Engineer: The target is ribosomal protein L30, from the 50S subunit of Gemmatimonadota, and the binder is a nanobody.

Target sequence: MAKKKAPEPQKIAIKQIRSGIGRPTKHRRTLEALGIKRHQQTVIHNDTPAIRGMINQISHLVEVSEVEE

Starting nanobody: QVQLQESGGGLVQPGGSLRLSCAASGGTSDNAIMSWVRQAPGEGREWVSSISVRSGVQFYADSVKGRFTIARDNVKNTLYLLMDSLKSDDTAVYYCAKEEIISPGHSTIHWGQGTQVTVSS

Co-folded model of the target and the binder:
């Protein structure tokens, strides 16, 4: 019996809306780990518990929205 | 193509320690995030810890901070989770995941099969 495939993961958009300048290095490294290289940049990630956990550490620096589709 | 293989799970007494391993092969991009996520019976998935492959910056959920350590061996391309001071509520299947960031609008995610950790007296 073939196992039922999980639905394709939902995507989330993460936009840096506040500068990382003057913030702890950890916050800038979190932005870098997410692939955000500059202020106002948006990146798309899979909506996973891991990504959500990392976003929570910088929730005041980013805006998160769900990607429709 | 990335393939992930977890190992190191088992039965341990409360207060005990375990080291989980996740051997990665294929598409080993350093623009990636590797993570541990766990799922206890009858519960949803819970983030445990993450590490940036490129920078080595470590991230921990509050529930494990101070007890668990995430580490990566660049030479062996292996992710570790060092678990100390284990409690019964740490019992779960622990999954290794790798998200490779291809471009700002495109990333891929890969999961391992999971390894069981049981903390019981």
């Amino acid at each position: 019996m073939a196992k039922k495939k999980a639905p394709e993961p939902q995507k989330i958009a993460i936009k840096q809306i506040r500068s990382g300048i003057g913030r702890p290095t950890k916050h800038r490294r979190t932005l870098e780990a997410l692939g955000i290289k500059r202020h106002q940049q948006t990146v798309i990630h899979n909506d996973t518990p891991a990504i959500r956990g990392m976003i929570n550490q910088i929730s005041h620096l980013v805006e998160v929205s769900e990607v429709e589709e | 193509q990335v393939q992930l293989q977890e190992s190191g799970g088992g039965l341990v007494q409360p207060g005990g320690s375990l080291r989980l391993s996740c051997a990665a092969s294929g598409g080993t991009s350093d623009n990636a995030i590797m993570s541990w996520v766990r799922q206890a019976p009858g519960e949803g998935r819970e983030w445990v810890s993450s590490i940036s492959v490129r920078s080595g910056v470590q991230f921990y959920a509050d529930s494990v901070k101070g007890r668990f350590t995430i580490a990566r061996d660049n030479v062996k391309n292996t992710l570790y989770l060092l678990m100390d001071s284990l409690k019964s509520d740490d019992t779960a299947v622990y999954y290794c995941a790798k998200e490779e960031i291809i471009s700002p609008g495109h990333s891929t995610i890969h999961w391992g099969q999971g390894t069981q950790v049981t903390v019981s007296s």

Where do they meet?

Analyst: On two target helices and a neighbouring strand. Numbering each chain sequentially, the binder's CDR2 lies against target Lys26, Arg29, Thr30 and Met54, its framework Trp47 covers target Pro49, Ala50 and Gly53, and its CDR3 follows target Ile44, His45 and Asn46. All structures and binding outcomes here are computed predictions, not measurements.

Engineer: Take p.Pro104Phe with p.Ser107Tyr, in CDR3. Pro104 shares a backbone hydrogen bond with target Ile44, and Ser107 grazes target Lys11, Ile44, His45 and Asn46. Would this variant bind less well than the start?

Analyst: Yes, less well, by prediction. No reliable pose emerges. Two aromatic rings may crowd the strand, but their effects cannot be separated.

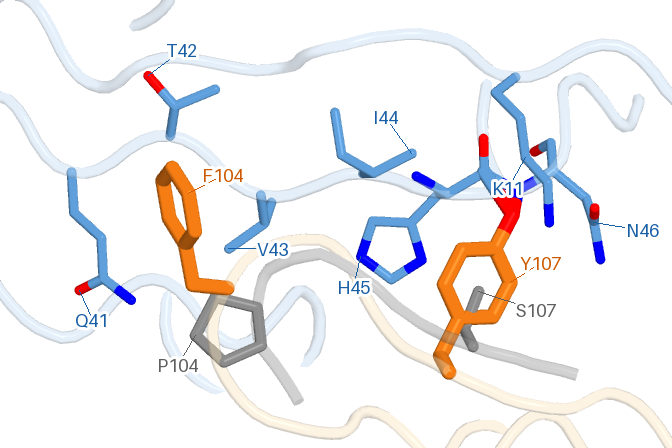
The changes p.Pro104Phe and p.Ser107Tyr near target Lys11 and Gln41 to Asn46, with old side chains gray, new ones orange and target residues blue. These views use one predicted model apiece and draw its polar contacts as dashes; the text follows the consensus of the predictions, so the two can differ.

Engineer: In CDR2, Ser52 brushes target Ala33 and Val57 rests on target Arg29. Is binding worse or better with p.Ser52Ile and p.Val57Gln?

Analyst: Predicted to be worse. The placement is uncertain, though polar glutamine may cover the arginine's hydrocarbon stem less well than valine.

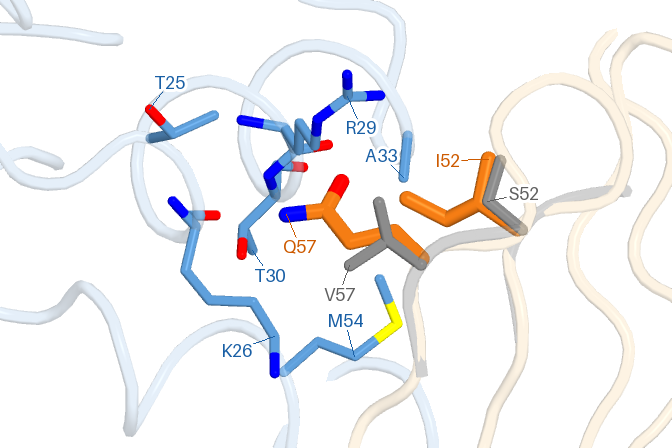
The changes p.Ser52Ile and p.Val57Gln, overlaid on the starting pose near target Arg29 and Ala33.

Engineer: Binder Ser50, in CDR2, lightly touches target Ala50 and Met54. Is binding preserved in the p.Ser50Lys variant?

Analyst: No, predicted binding is reduced, with no dependable pose. A long, charged side chain probably suits this nonpolar patch poorly.

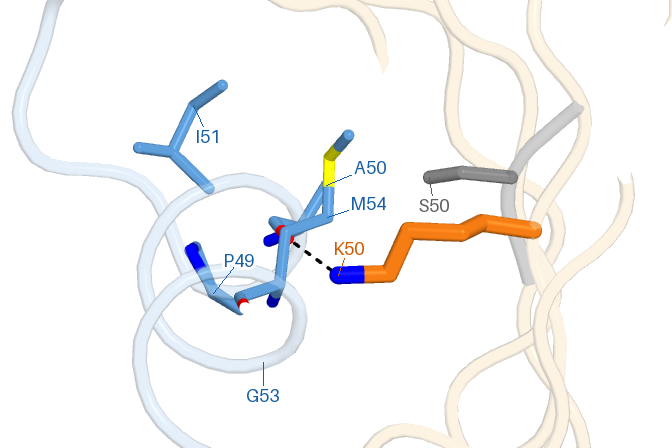
The change p.Ser50Lys beside target Ala50 and Met54.

Engineer: Does p.Ser50Tyr, at that same light contact, enhance binding?

Analyst: No, it reduces modelled binding, and the pose is again unsettled. Since an uncharged ring also does worse, space may be the constraint.

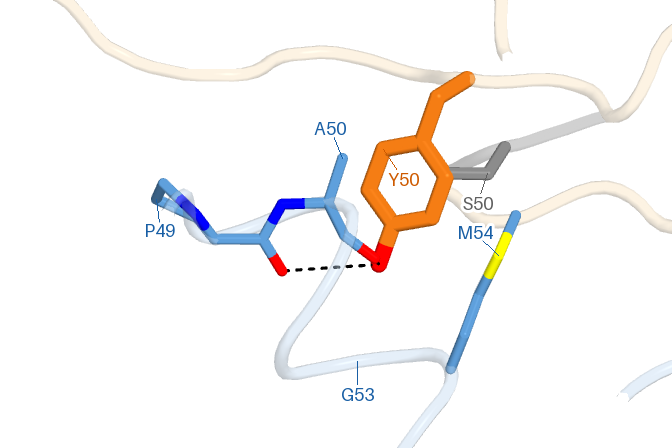
The change p.Ser50Tyr beside target Pro49, Ala50, Gly53 and Met54.

Engineer: Binder Ser52 and Gln58 skim target Ala33 and Lys26 respectively, while Val57 meets target Arg29. Tell me whether p.Ser52Val, p.Val57Trp and p.Gln58Asp together improve affinity.

Analyst: Yes, predicted affinity improves, making this the parent sequence for further changes. Val52 packs against target Ala33, Trp57 spans target Arg29 and Glu32, and Asp58 forms a salt bridge and a backbone hydrogen bond with target Lys26. Binder Trp47 replaces Ile33 against target Met54, and Pro104 loses its backbone bond. The broad indole plausibly covers more of the helix, but the credit belongs to the set.

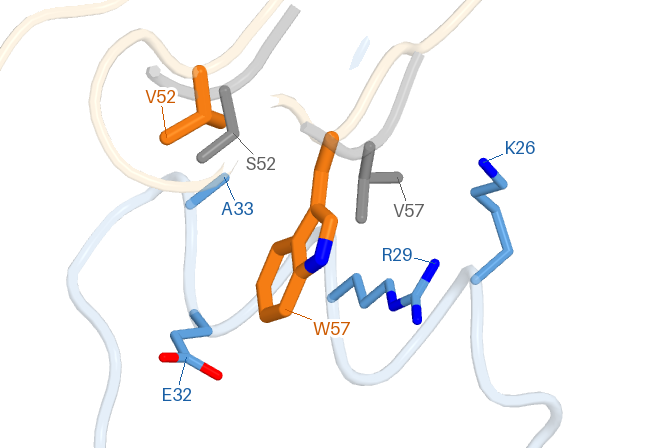
The changes p.Ser52Val and p.Val57Trp near target Arg29, Glu32 and Ala33.

Engineer: Ser35 in CDR1 just reaches target Ala50, as does binder Ser50, which also brushes target Met54. Would a variant with p.Ser35Ile and p.Ser50Thr bind less well than the parent sequence?

Analyst: Yes, it is expected to bind less well. Its contacts are unresolved, but branched side chains may fit badly where small serines sit.

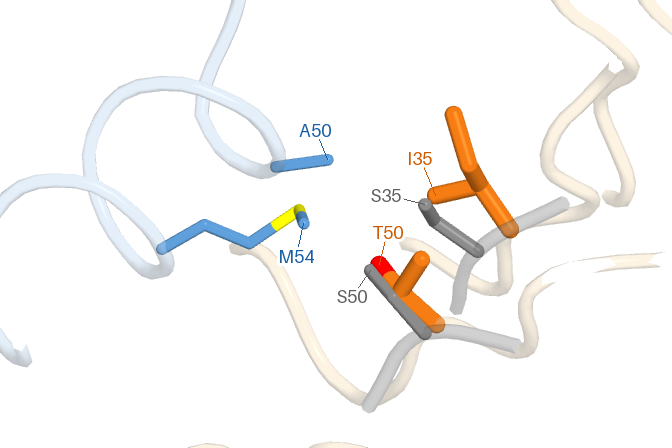
The changes p.Ser35Ile and p.Ser50Thr facing target Ala50 and Met54.

Engineer: Is binding worse or better with p.Ile33Thr, p.Trp57Pro and p.Ile109Met, one in each CDR? Ile33 grazes target Ala33, Trp57 covers target Arg29 and Glu32, and Ile109 lies on target Asn46 and Thr48.

Analyst: Far worse in the prediction, with no trustworthy pose. Proline removes the indole and could distort CDR2, although the other changes may contribute.

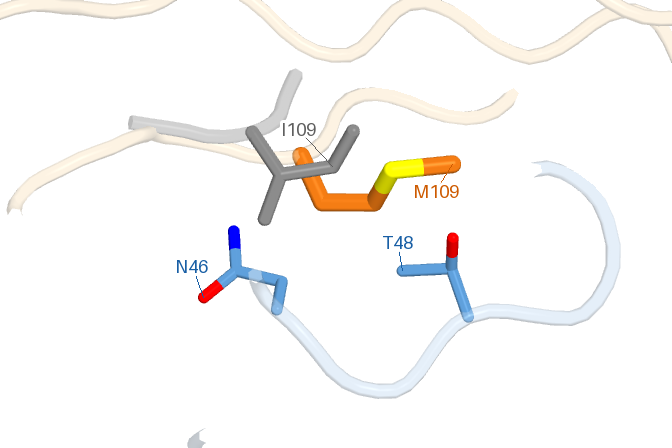
The change p.Ile109Met beside target Asn46 and Thr48.

Engineer: Binder Val52 sits against target Ala33, and Glu99 in CDR3 hydrogen-bonds to target His45 and Asn46, including the latter's backbone. Is binding preserved with p.Val52Ile and p.Glu99Gln?

Analyst: No, computed binding is greatly reduced, and the placement is unreliable. Glutamine removes the charge and turns an acceptor into a donor, which could disrupt those bonds. However, Ile52 also appears in an earlier losing variant.

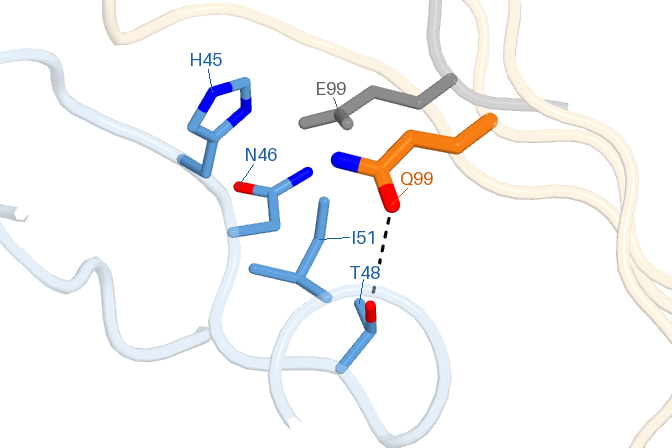
The change p.Glu99Gln among target His45, Asn46, Thr48 and Ile51.

Engineer: Binder Asp58 has its salt bridge and backbone bond to target Lys26, while Gly105 in CDR3 hardly meets target Ile44. Does p.Asp58Gln with p.Gly105Met enhance binding?

Analyst: Yes, it enhances predicted binding, and both changes carry forward. Gln58 has no steady contact, but Met105 packs against target Ile44. Binder Glu99 and Ile101 settle against target His45, with Glu99 also reaching target Ile51. Added nonpolar contact along the strand seems to outweigh the lost salt bridge.

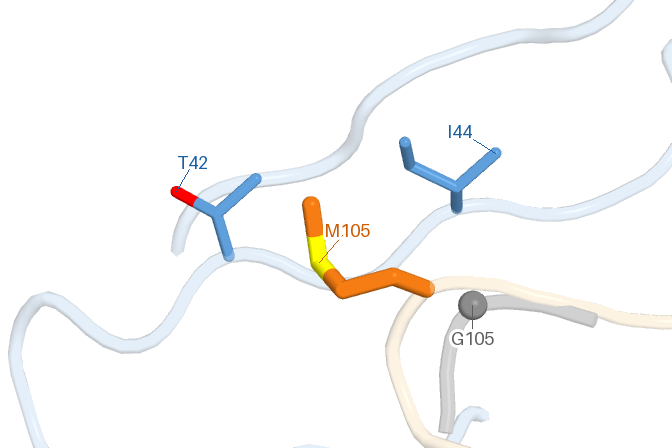
The change p.Gly105Met near target Thr42 and Ile44.

Engineer: Consider p.Ile33Phe, p.Trp57His and p.His106Trp. Ile33 skims target Ala33 and Ile51, Trp57 lies over target Arg29 and Glu32, and His106 in CDR3 brushes target Ile44. Would this variant bind less well?

Analyst: Yes, far less well as modelled. Phe33 packs against target Ile51 and Met54, His57 contacts and hydrogen-bonds to target Arg29 but leaves Glu32, and Trp106 only grazes target Lys11 and Ile44. Binder Glu99 loses its bonds to target Asn46 and its packing on His45, which may cost more than the new contacts repay.

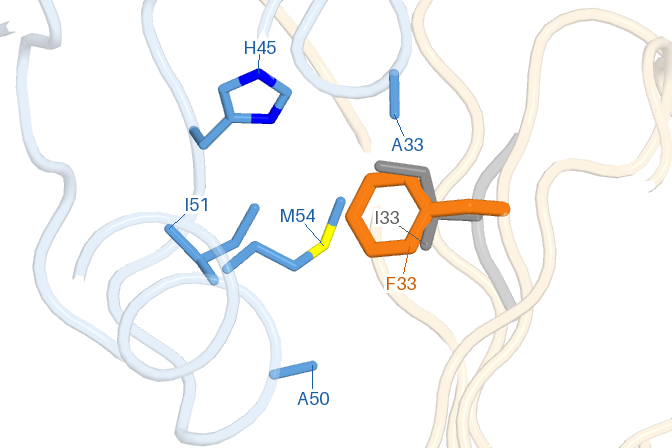
The change p.Ile33Phe near target Ala33, Ile51 and Met54.

Engineer: Binder Val52 rests on target Ala33, and Thr108 in CDR3 scarcely reaches target Asn46. Is binding worse or better with p.Val52Ser and p.Thr108Ile?

Analyst: Predicted to be better, so both enter the parent sequence. Each new residue touches the same partner only lightly, while binder Ser107 gains a backbone hydrogen bond to target Asn46. Branched Ile108 might favor a useful loop shape, but the changed residues' own contacts do not explain the gain.

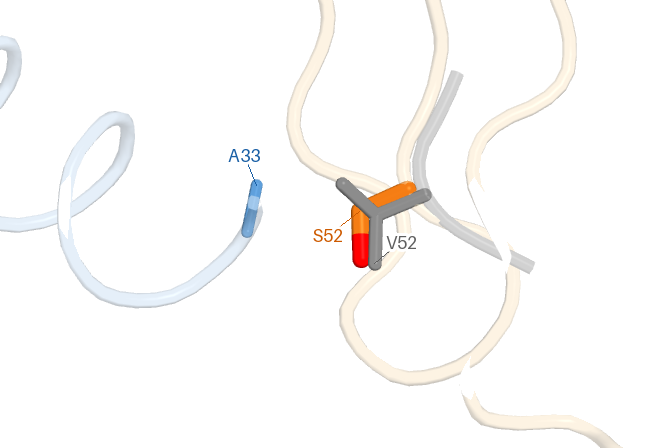
The change p.Val52Ser beside target Ala33.

Engineer: In CDR2, Ser50 grazes target Ala50 and Met54, Trp57 leans on target Arg29, and Phe59 nestles among target Arg29, Thr30, Ala33 and Met54. Is binding preserved with p.Ser50Tyr, p.Trp57Tyr and p.Phe59Ile?

Analyst: No, modelled binding falls sharply, leaving no clear pose. Tyr50 is already unfavorable alone, and isoleucine may not bridge the two helices as the phenyl ring does.

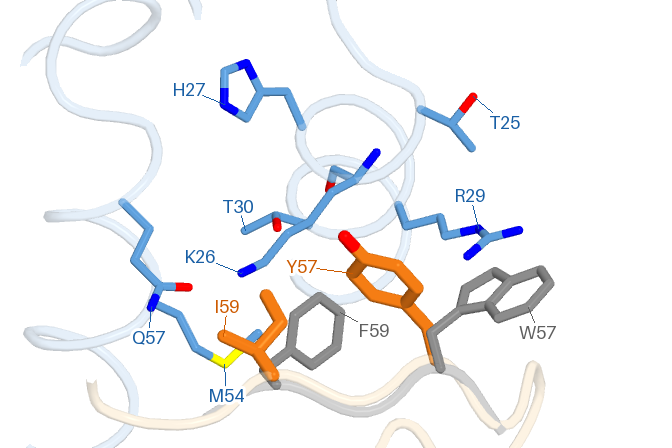
The changes p.Trp57Tyr and p.Phe59Ile, overlaid on the parent's pose near target Arg29, Thr30 and Met54.

Engineer: Binder Pro104 again has its backbone bond to target Ile44. Does p.Pro104Tyr enhance binding?

Analyst: No, predicted binding is essentially unaltered, and proline stays. Tyr104 makes the same bond, which presumably depends little on the side chain.

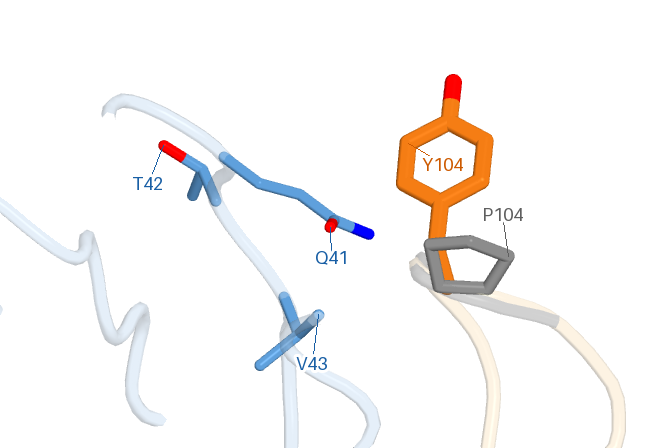
The change p.Pro104Tyr near target Gln41, Thr42 and Val43.

Engineer: Tell me whether p.Phe59Tyr, p.Pro104Asp and p.His106Phe improve affinity. Phe59 contacts target Arg29, Thr30, Ala33 and Met54, while Pro104 bonds to target Ile44 and His106 skims it.

Analyst: No, computed affinity drops. Tyr59 hydrogen-bonds to the backbone of target Thr30 but packs only against Thr30 and Met54. Asp104 keeps the backbone bond, adding a hydrogen bond to target Gln41 and contact with Val43, and Phe106 still skims target Ile44. Binder Trp57 gains target Lys26, while Trp47 loses target Met54. The hydroxyl may disturb a snug nonpolar fit, though its effect is not isolated.

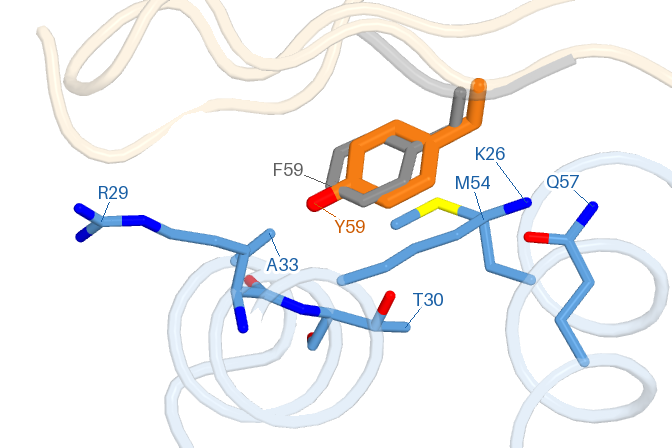
The change p.Phe59Tyr among target Arg29, Thr30, Ala33 and Met54.

Engineer: Binder Ile109 lies against target Asn46 and Thr48. Would the p.Ile109His variant bind less well than the parent sequence?

Analyst: No, about as well by prediction, and isoleucine is kept. His109 holds both contacts and adds target Pro9. Elsewhere, gains such as binder Val37 against target Ala50 appear to offset losses such as the bond from Ser107 to target Asn46.

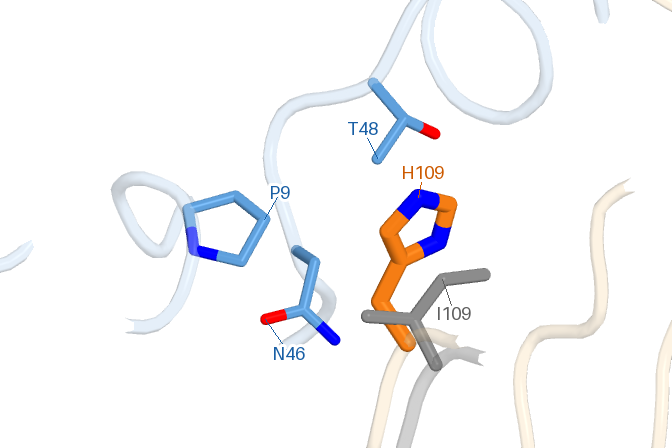
The change p.Ile109His near target Pro9, Asn46 and Thr48.

Engineer: Binder Ser52 makes only glancing contact with target Ala33. Is binding worse or better with p.Ser52Tyr?

Analyst: Better, as modelled, and it joins the parent sequence. Tyr52 packs against target Ala33, so the ring probably covers a methyl group that serine leaves largely exposed.

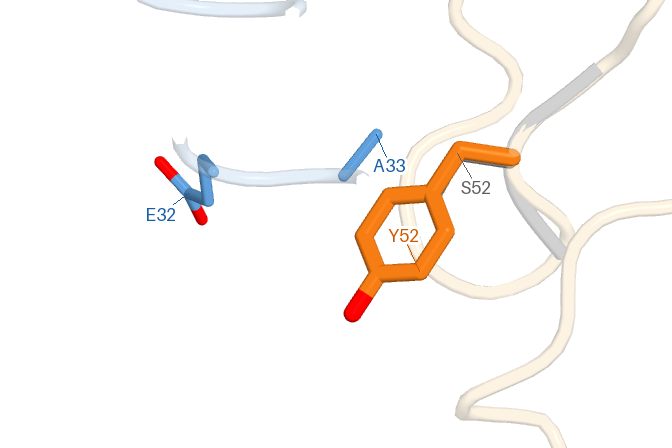
The change p.Ser52Tyr beside target Glu32 and Ala33.

Engineer: Is binding preserved with p.Ser50Trp, p.Trp57Gln and p.Glu99Tyr? Ser50 brushes target Ala50 and Met54, Trp57 covers target Arg29 and Glu32, and Glu99 bonds to target His45 and Asn46 while touching Ile51.

Analyst: No, expected binding is much reduced, with no credible pose. Crowding at binder position 50, loss of the indole at 57 and loss of the carboxylate could each contribute.

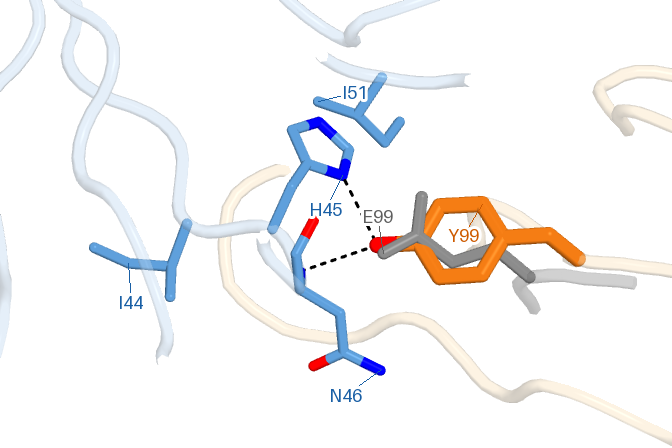
The change p.Glu99Tyr near target His45, Asn46 and Ile51.

Engineer: Binder Ser35 and Ser50 graze target Ala50, the latter also Met54, and Tyr52 rests on target Ala33. Does combining p.Ser35Val, p.Ser50Thr and p.Tyr52Arg enhance binding?

Analyst: No, it reduces predicted binding. Val35 packs against target Ala50 and Thr50 against target Met54, while Arg52 keeps target Ala33 and forms a salt bridge with Glu32. But binder Ile33 shifts from target Met54 to Ala33, Val37 loses target Pro49, and Glu99 loses target Ile51. Filling the serine positions may displace their neighbours.

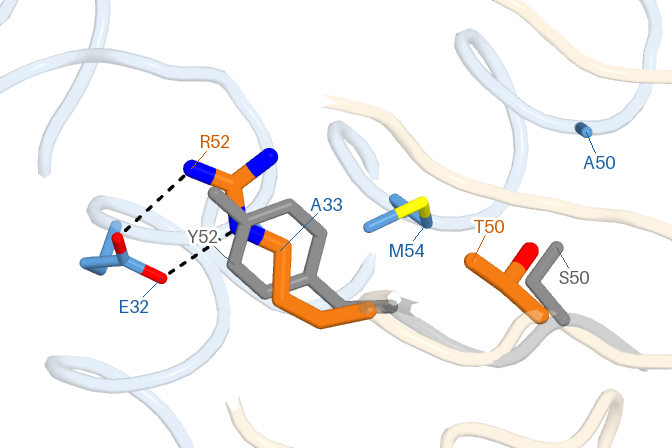
The changes p.Ser50Thr and p.Tyr52Arg near target Glu32, Ala33, Ala50 and Met54.

Engineer: Binder Phe59 bridges target Arg29, Thr30, Ala33 and Met54, and Pro104 bonds to target Ile44. Tell me whether p.Phe59Glu with p.Pro104Gly improves affinity.

Analyst: No, predicted affinity drops steeply, and the pose is undetermined. Glutamate would put a charge on a largely nonpolar patch, and glycine may loosen CDR3.

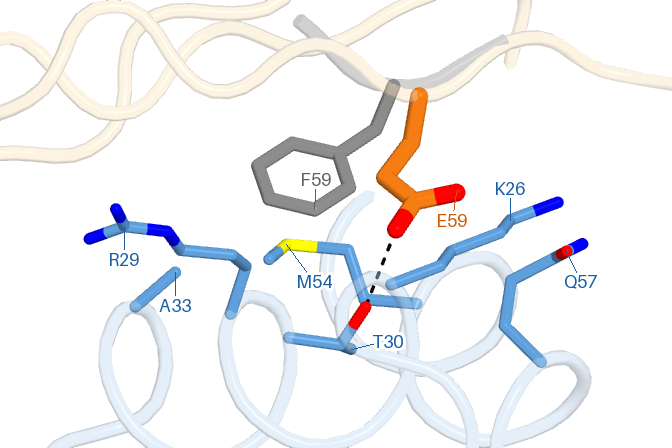
The change p.Phe59Glu among target Arg29, Thr30, Ala33 and Met54.

Engineer: Which design ranks best overall?

Analyst: The one carrying p.Ser52Tyr, p.Val57Trp, p.Gly105Met and p.Thr108Ile. It is predicted to bind far better than the start, with a confidently modelled interface.

Its sequence: QVQLQESGGGLVQPGGSLRLSCAASGGTSDNAIMSWVRQAPGEGREWVSSIYVRSGWQFYADSVKGRFTIARDNVKNTLYLLMDSLKSDDTAVYYCAKEEIISPMHSIIHWGQGTQVTVSS

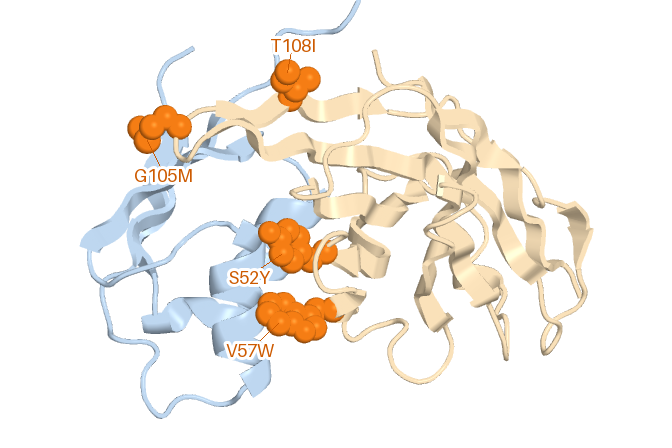
The whole complex, with the target pale blue, the binder pale orange and side chains that differ from the start as orange spheres.

Engineer: What does this target want from a binder?

Analyst: On the helices, the predictions favor aromatic cover: binder Trp47 over target Pro49, Ala50, Gly53 and Met54, Phe59 between the helices, Trp57 across target Arg29 and Glu32, and Tyr52 on target Ala33. Along the strand, they favor the binder's Glu99 carboxylate bonded to target His45 and Asn46, nonpolar Met105 on target Ile44, and backbone hydrogen bonds from CDR3. Binder position 104 tolerates tyrosine and 109 tolerates histidine.

They disfavor enlarging binder Ser50, and probably Ser35. Every variant replacing Phe59, Glu99 or Trp57 also ranks lower, though always alongside other changes, and among the gains only Tyr52 is isolated. An extra salt bridge or hydrogen bond is not expected to help if it comes at the expense of the central packing or the bonds made by Glu99.